Biochemist: How does an antibody grip a greasy helix and strand while also satisfying the polar loop beside them? That is the problem posed by this site on a DUF1659 domain-containing protein from Peptoniphilus.

The target sequence is: MAVNVNDKKIMLKTVTSNTNPDGTVKKRSITVRNIDNNATNDSLYALSKGVGSLVDGSLASSSKITEEVFEEQA

The starting antibody Fv is: VH: QVQLVQSGAEVKKPGASVKVSCKAFGYTGIFSIVHWVRQAPGQGLEWVGWILVNNGDTRYAQKFQGRVTMTRDTSISTAYMELSRLRSDDTAVYYCARFEVSYNEISASWGQGTMVTVSS VL: DIQMTQSPSSVSASVGDRVTIACQASQYISNHLNWYQQRPGKAPQLLIYAASNLQSGVPSRFSGSGSGTDFTLTINSLQPEDFATYYCQQKYNSPRTFGGGTKLEIK

In silico complex, binder last:
Amino acid sequence: MAVNVNDKKIMLKTVTSNTNPDGTVKKRSITVRNIDNNATNDSLYALSKGVGSLVDGSLASSSKITEEVFEEQA
Amino acid sequence: QVQLVQSGAEVKKPGASVKVSCKAFGYTGIFSIVHWVRQAPGQGLEWVGWILVNNGDTRYAQKFQGRVTMTRDTSISTAYMELSRLRSDDTAVYYCARFEVSYNEISASWGQGTMVTVSS
Amino acid sequence: DIQMTQSPSSVSASVGDRVTIACQASQYISNHLNWYQQRPGKAPQLLIYAASNLQSGVPSRFSGSGSGTDFTLTINSLQPEDFATYYCQQKYNSPRTFGGGTKLEIK
Repeated sequence: MAVNVNDKKIMLKTVTSNTNPDGTVKKRSITVRNIDNNATNDSLYALSKGVGSLVDGSLASSSKITEEVFEEQA
Repeated sequence: QVQLVQSGAEVKKPGASVKVSCKAFGYTGIFSIVHWVRQAPGQGLEWVGWILVNNGDTRYAQKFQGRVTMTRDTSISTAYMELSRLRSDDTAVYYCARFEVSYNEISASWGQGTMVTVSS
Repeated sequence: DIQMTQSPSSVSASVGDRVTIACQASQYISNHLNWYQQRPGKAPQLLIYAASNLQSGVPSRFSGSGSGTDFTLTINSLQPEDFATYYCQQKYNSPRTFGGGTKLEIK
């Protein structure tokens, strides 16, 4: 059985963290959708730094999420 | 440069609601956030909350929880702030500020302000 | 909530002077501090972000320094267009909070 990738979507997940007054750590996850499939990892990390600078807290992680839609080859 | 135009001044009675709009013109970045900040006459700045343009997520200052709703309509590049159960101490100029980022470039633009007057 | 304390609340200075404005946070905020300038009758404008980075178009006579809890805005060689009210704001936690402002007056 042969399977093809019919569609590919890239998203950028940025996690920020900050410390509450009580000492606990709070994290926020923000996903930016519809990223150019040709975006380099360096440019995606730079974008995560930009996202982190606009929201609360400090950049904790940057992740590329790739969704590939499979389709059976005819 | 992004330009922000806010809706006009409003006069309201205590207990009413107000909805202020903030329309953006020009190029927008990959990630955008709109803050609402108010300033009572002769006073300093007070943060009301923000809305993420990309997904509509909001965060409000605790004192406004339950009375403020922030929304946006991406098809017309407009953000809204609605404040309910108005009190006289809600009298202020309400500003929107739009911050954008594209690959490590940050821009910021402010609307002209909307005066909301709450009086009996 | 993180309290932001600015000092002084007002200052009078002459053109050409060096002015320093202090901002203190009630808890650690790293470098997550912005400075805004508000001229009379106008909307605030971003001046400095991340404690020390000048926003595009801001003259080099403005500088910011500090981290943790103690921050400073400095204006070297004060110009007539610089008299305004200056606000610090932390962006470390919600709610974002402003300092009380520093009104800079000429003379």

Structural biologist: The structures and effects on binding are all a prediction model's presumably reasonable guesses, not measurements. HC and LC mark the binder's heavy and light chains, each numbered sequentially. Every design is compared with the reference, the best one so far.

Biochemist: What does HC Val101Ala do?

Structural biologist: This CDR-H3 valine lies against target helix residues Leu47, Gly50, Val51 and Leu54. The change is favored by the calculation and becomes the reference. Alanine keeps only target Gly50, but HC Ile106 now reaches target Gly50 and Leu54, and LC Tyr92 hydrogen-bonds to the target Thr19 backbone. A smaller side chain may let its neighbors settle closer.

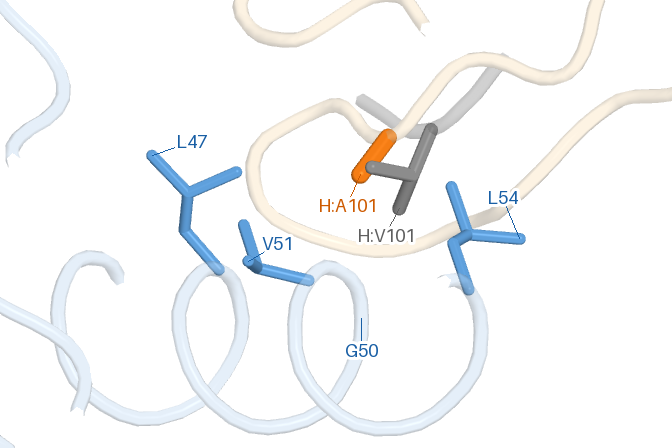
HC Val101Ala, old side chain gray and new orange, with target Leu47, Gly50, Val51 and Leu54 in blue. Each close-up shows one of several predicted models, with close polar atoms joined by dashes; a bond that most other predictions lack is treated as absent in the text.

Biochemist: And HC Phe31Lys + LC Tyr92Arg?

Structural biologist: The CDR-H1 phenylalanine nestles among target Ile30, Val32, Val51, Leu54 and Val55, while the CDR-L3 tyrosine meets target Asn18 and Thr19. The modelled interaction gets much weaker. Lysine bonds to the target Thr31 backbone but loses Leu54 and Val55, and arginine makes a backbone bond with target Gly57 instead. A charge in a greasy patch is probably costly, though either change could contribute.

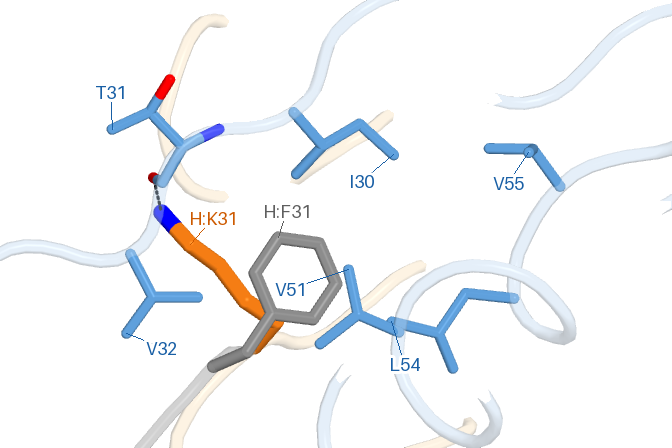
HC Phe31Lys with target Ile30, Thr31, Val32, Val51, Leu54 and Val55.

Biochemist: How about LC Tyr49Met + LC Ser94Ala?

Structural biologist: The framework tyrosine has no consistent partner, and the CDR-L3 serine hydrogen-bonds to target Asp56. The design is level by the score, so the reference stays. Methionine touches target Ser53, perhaps offsetting alanine's loss of the hydrogen bond.

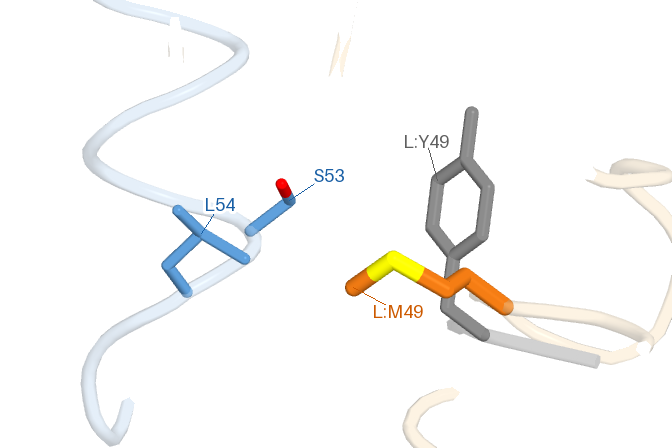
LC Tyr49Met with target Ser53 and Leu54.

Biochemist: What about LC Asn93Ser?

Structural biologist: This CDR-L3 asparagine hydrogen-bonds to target Asn18. The calculation has no real preference, and the change is set aside. Serine only grazes target Asn18 and Asp56, but the LC Tyr92 backbone picks up a bond to that asparagine, which may compensate.

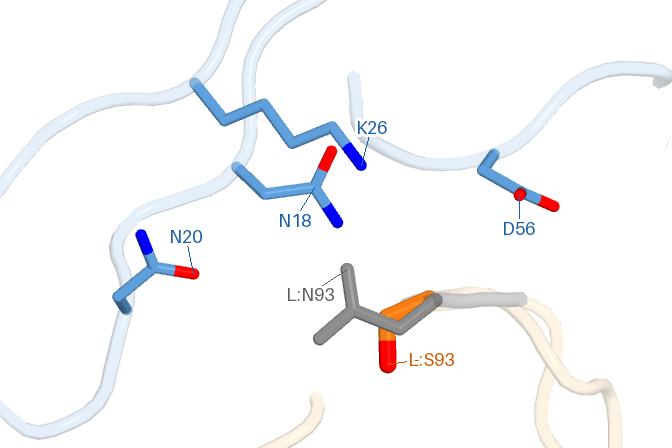
LC Asn93Ser with target Asn18, Asn20, Lys26 and Asp56.

Biochemist: And HC Ile33Leu + HC Trp50Met?

Structural biologist: The CDR-H1 isoleucine touches target Leu54, and the CDR-H2 tryptophan rests on target Arg28. The modelled interaction holds steady, so the reference stands. Leucine keeps its predecessor's contact, while methionine merely brushes target Asp56, suggesting the ring's contact is dispensable.

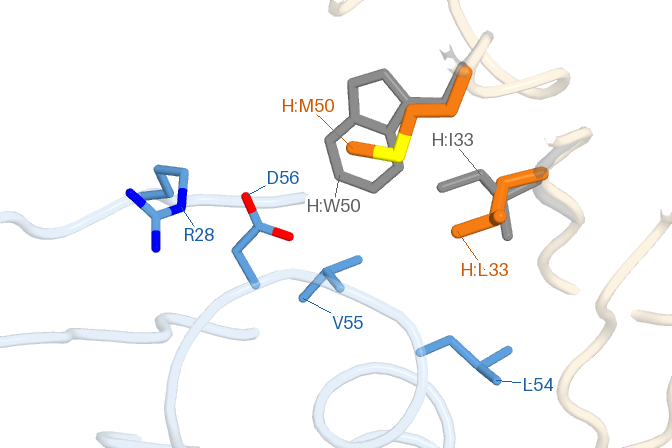
HC Ile33Leu + HC Trp50Met with target Arg28, Leu54, Val55 and Asp56.

Biochemist: What happens with HC Tyr103Trp + LC Ser94Gly?

Structural biologist: The CDR-H3 tyrosine bonds to the target Asp36 backbone and lies along Ala39, Ser43 and Leu47; the serine bonds to target Asp56. The pair is expected neither to help nor to hurt, and is not kept. Tryptophan adds target Ile35 and Leu44, but both hydrogen bonds go. Wider packing may balance the polar losses.

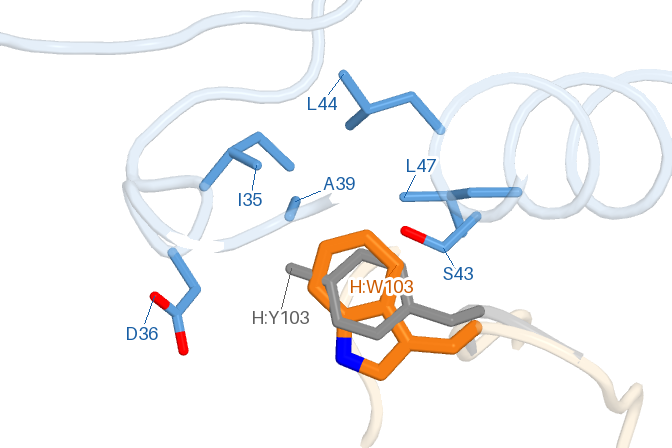
HC Tyr103Trp with target Ile35, Asp36, Ala39, Ser43, Leu44 and Leu47.

Biochemist: How does HC Phe31Arg + LC Asn93Arg fare?

Structural biologist: The phenylalanine fills the hydrophobic patch between strand and helix, and the asparagine bonds to target Asn18. This design is far inferior by the score. HC Arg31 touches only target Val32 and Leu47, LC Arg93 bonds to the target Thr19 backbone, and HC Phe99 loses target Leu54. A new salt bridge from HC Asp57 to target Arg28 apparently cannot repay the lost packing.

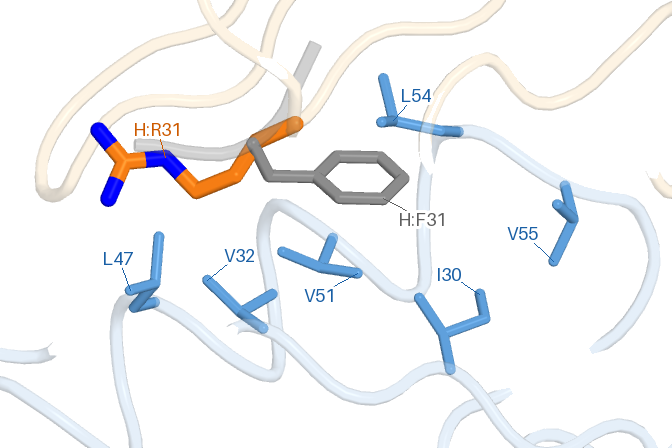
HC Phe31Arg with target Ile30, Val32, Leu47, Val51, Leu54 and Val55.

Biochemist: And HC Ile30Leu + LC Lys91Gln?

Structural biologist: The CDR-H1 isoleucine touches target Leu47. The CDR-L3 lysine leans on target Ser53 and bonds to the backbone of Gly52, Val55 and Gly57. The modelled interaction gets stronger, and both changes enter the reference. Leucine retains target Leu47, glutamine bonds to the target Ser53 backbone, and HC Tyr103 gains target Leu44. A neutral amide may be cheaper to bury than a charge, but neither change can be credited alone.

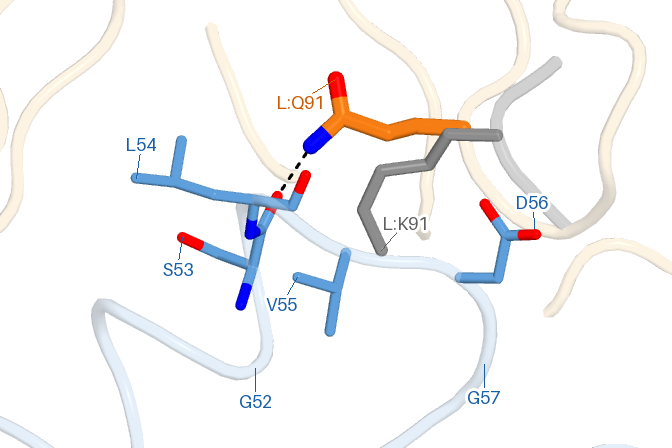
LC Lys91Gln with target residues Gly52 through Gly57.

Biochemist: What about HC Phe31Leu + LC Arg96Leu?

Structural biologist: The phenylalanine spans its hydrophobic patch, while the CDR-L3 arginine forms a salt bridge with target Asp56 and bonds to the Leu54 backbone. The pair is strongly disfavored by the calculation. HC Leu31 reaches only target Val32 and Val51, and LC Leu96 sits against target Asp56 without pairing its charge. Either loss could explain the drop.

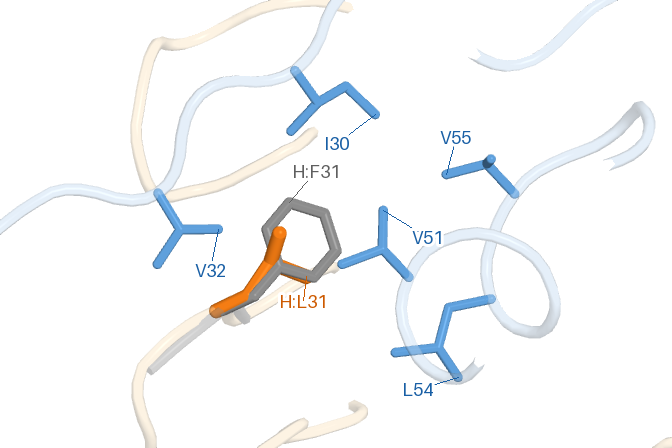
HC Phe31Leu with target Ile30, Val32, Val51, Leu54 and Val55.

Biochemist: What does HC Glu100Tyr do?

Structural biologist: This CDR-H3 glutamate only skims target Leu54. The score hardly moves, leaving the reference in place. Tyrosine skims it too, so the position probably contributes little directly.

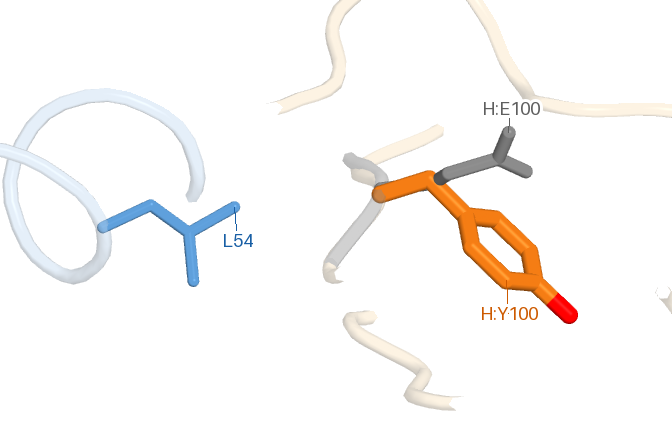
HC Glu100Tyr with target Leu54.

Biochemist: And HC Glu100Trp + HC Ile106Leu?

Structural biologist: The glutamate is marginal, whereas the isoleucine, also in CDR-H3, covers target Gly50 and Leu54. The modelled interaction is about the same, and neither change is kept. Tryptophan stays peripheral and leucine covers the same residues. HC Arg59 gains a salt bridge to target Asp56 without evident benefit.

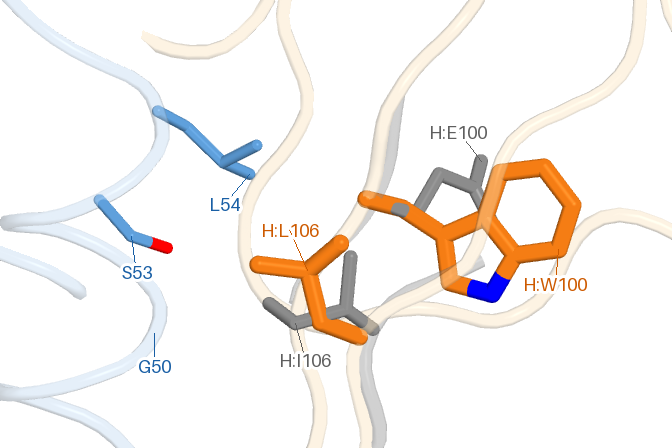
HC Glu100Trp + HC Ile106Leu with target Gly50, Ser53 and Leu54.

Biochemist: How about HC Phe99Trp?

Structural biologist: This CDR-H3 ring presses on target Leu54. The calculation rates the two alike, so phenylalanine stays. Tryptophan holds that contact while HC Ile106 loses it, possibly an even trade.

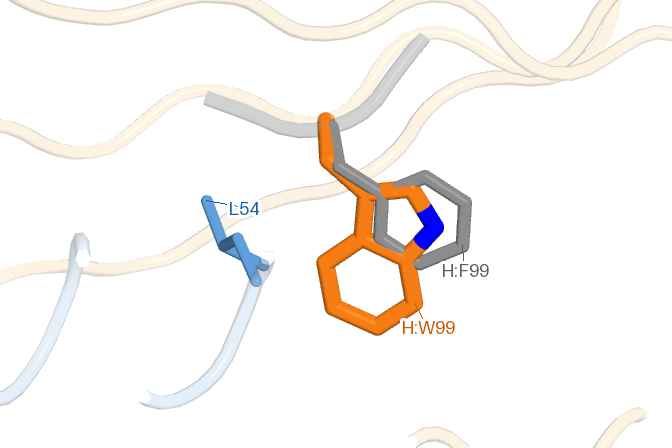
HC Phe99Trp with target Leu54.

Biochemist: What happens with HC Leu52Ile + LC His32Asn?

Structural biologist: The CDR-H2 leucine has no lasting contact; the CDR-L1 histidine bonds to target Ser58 and the Gly57 backbone. The design is superior by the score and becomes the reference. Isoleucine just grazes target Ile30, and asparagine preserves the histidine's bonds. LC Gln91 gains bonds to the backbone of target Val55 and Gly57. Perhaps the smaller asparagine lets that loop fit better, though its effect is not isolated.

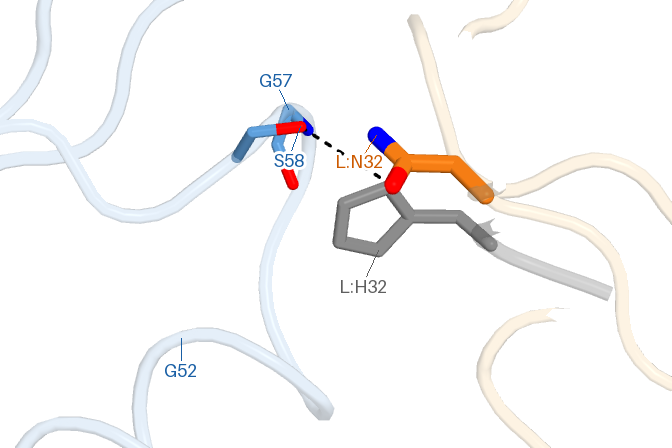
LC His32Asn with target Gly52, Gly57 and Ser58.

Biochemist: And HC Phe31Pro + LC Asn93Tyr?

Structural biologist: The phenylalanine still occupies its patch, and the asparagine now bonds to target Lys26. This pair is expected to hurt badly. Proline reaches only target Val32 and Val51, while HC Leu30 and HC Phe99 lose their helix contacts. Tyrosine spreads over target Asn18, Asn20 and Pro21, seemingly too little to compensate.

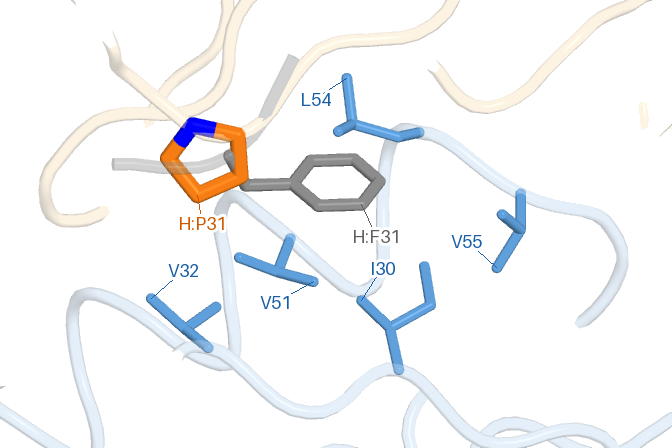
HC Phe31Pro with target Ile30, Val32, Val51, Leu54 and Val55.

Biochemist: What about HC Phe31Pro + HC Ile52Val?

Structural biologist: The ring bridges strand and helix, whereas the isoleucine hardly reaches target Ile30. The modelled interaction gets far weaker. Proline again keeps only target Val32 and Val51, and valine finds no stable partner. Since the companion change is so mild, proline is the likelier cause, underfilling the patch and perhaps bending CDR-H1.

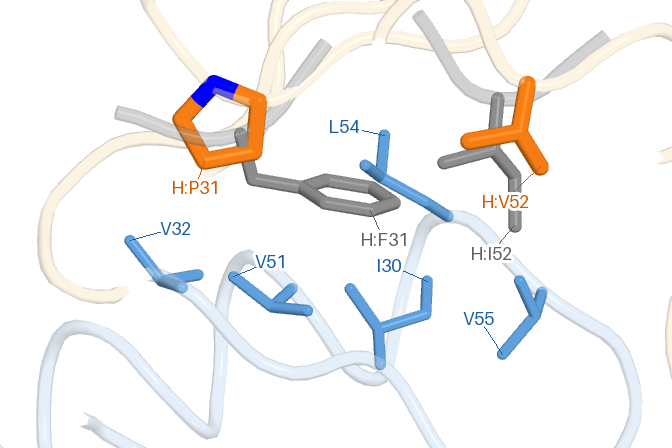
HC Phe31Pro + HC Ile52Val with target Ile30, Val32, Val51, Leu54 and Val55.

Biochemist: Which design comes out best overall?

Structural biologist: The one carrying HC Ile30Leu + HC Leu52Ile + HC Val101Ala + LC His32Asn + LC Lys91Gln, which is far superior to the start by the score.

Its sequence is: VH: QVQLVQSGAEVKKPGASVKVSCKAFGYTGLFSIVHWVRQAPGQGLEWVGWIIVNNGDTRYAQKFQGRVTMTRDTSISTAYMELSRLRSDDTAVYYCARFEASYNEISASWGQGTMVTVSS VL: DIQMTQSPSSVSASVGDRVTIACQASQYISNNLNWYQQRPGKAPQLLIYAASNLQSGVPSRFSGSGSGTDFTLTINSLQPEDFATYYCQQQYNSPRTFGGGTKLEIK

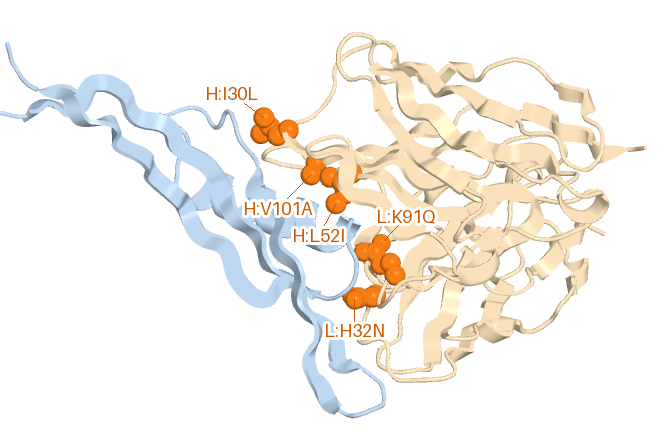
The final complex, target pale blue and binder pale orange, with side chains that differ from the start as orange spheres.

Biochemist: So what does this target want from a binder?

Structural biologist: The predictions favor a hydrophobic heavy-chain face. Phenylalanine at HC 31 spans the target's strand and helix, a small alanine at HC 101 faces target Gly50, and HC Leu30, HC Phe99, HC Tyr103 and HC Ile106 line the helix. Similar aromatic or aliphatic side chains appear tolerated at those last positions. For the loop around target Asp56, the predictions favor polar partners: neutral amides at LC 32 and LC 91, and arginine at LC 96 to pair the charge.

Extra bulk at HC 99, HC 100 or HC 103 brings no evident predicted gain. Charged or smaller residues at HC 31 are the main thing to avoid: every design with one is strongly disfavored, although each also carries a second change.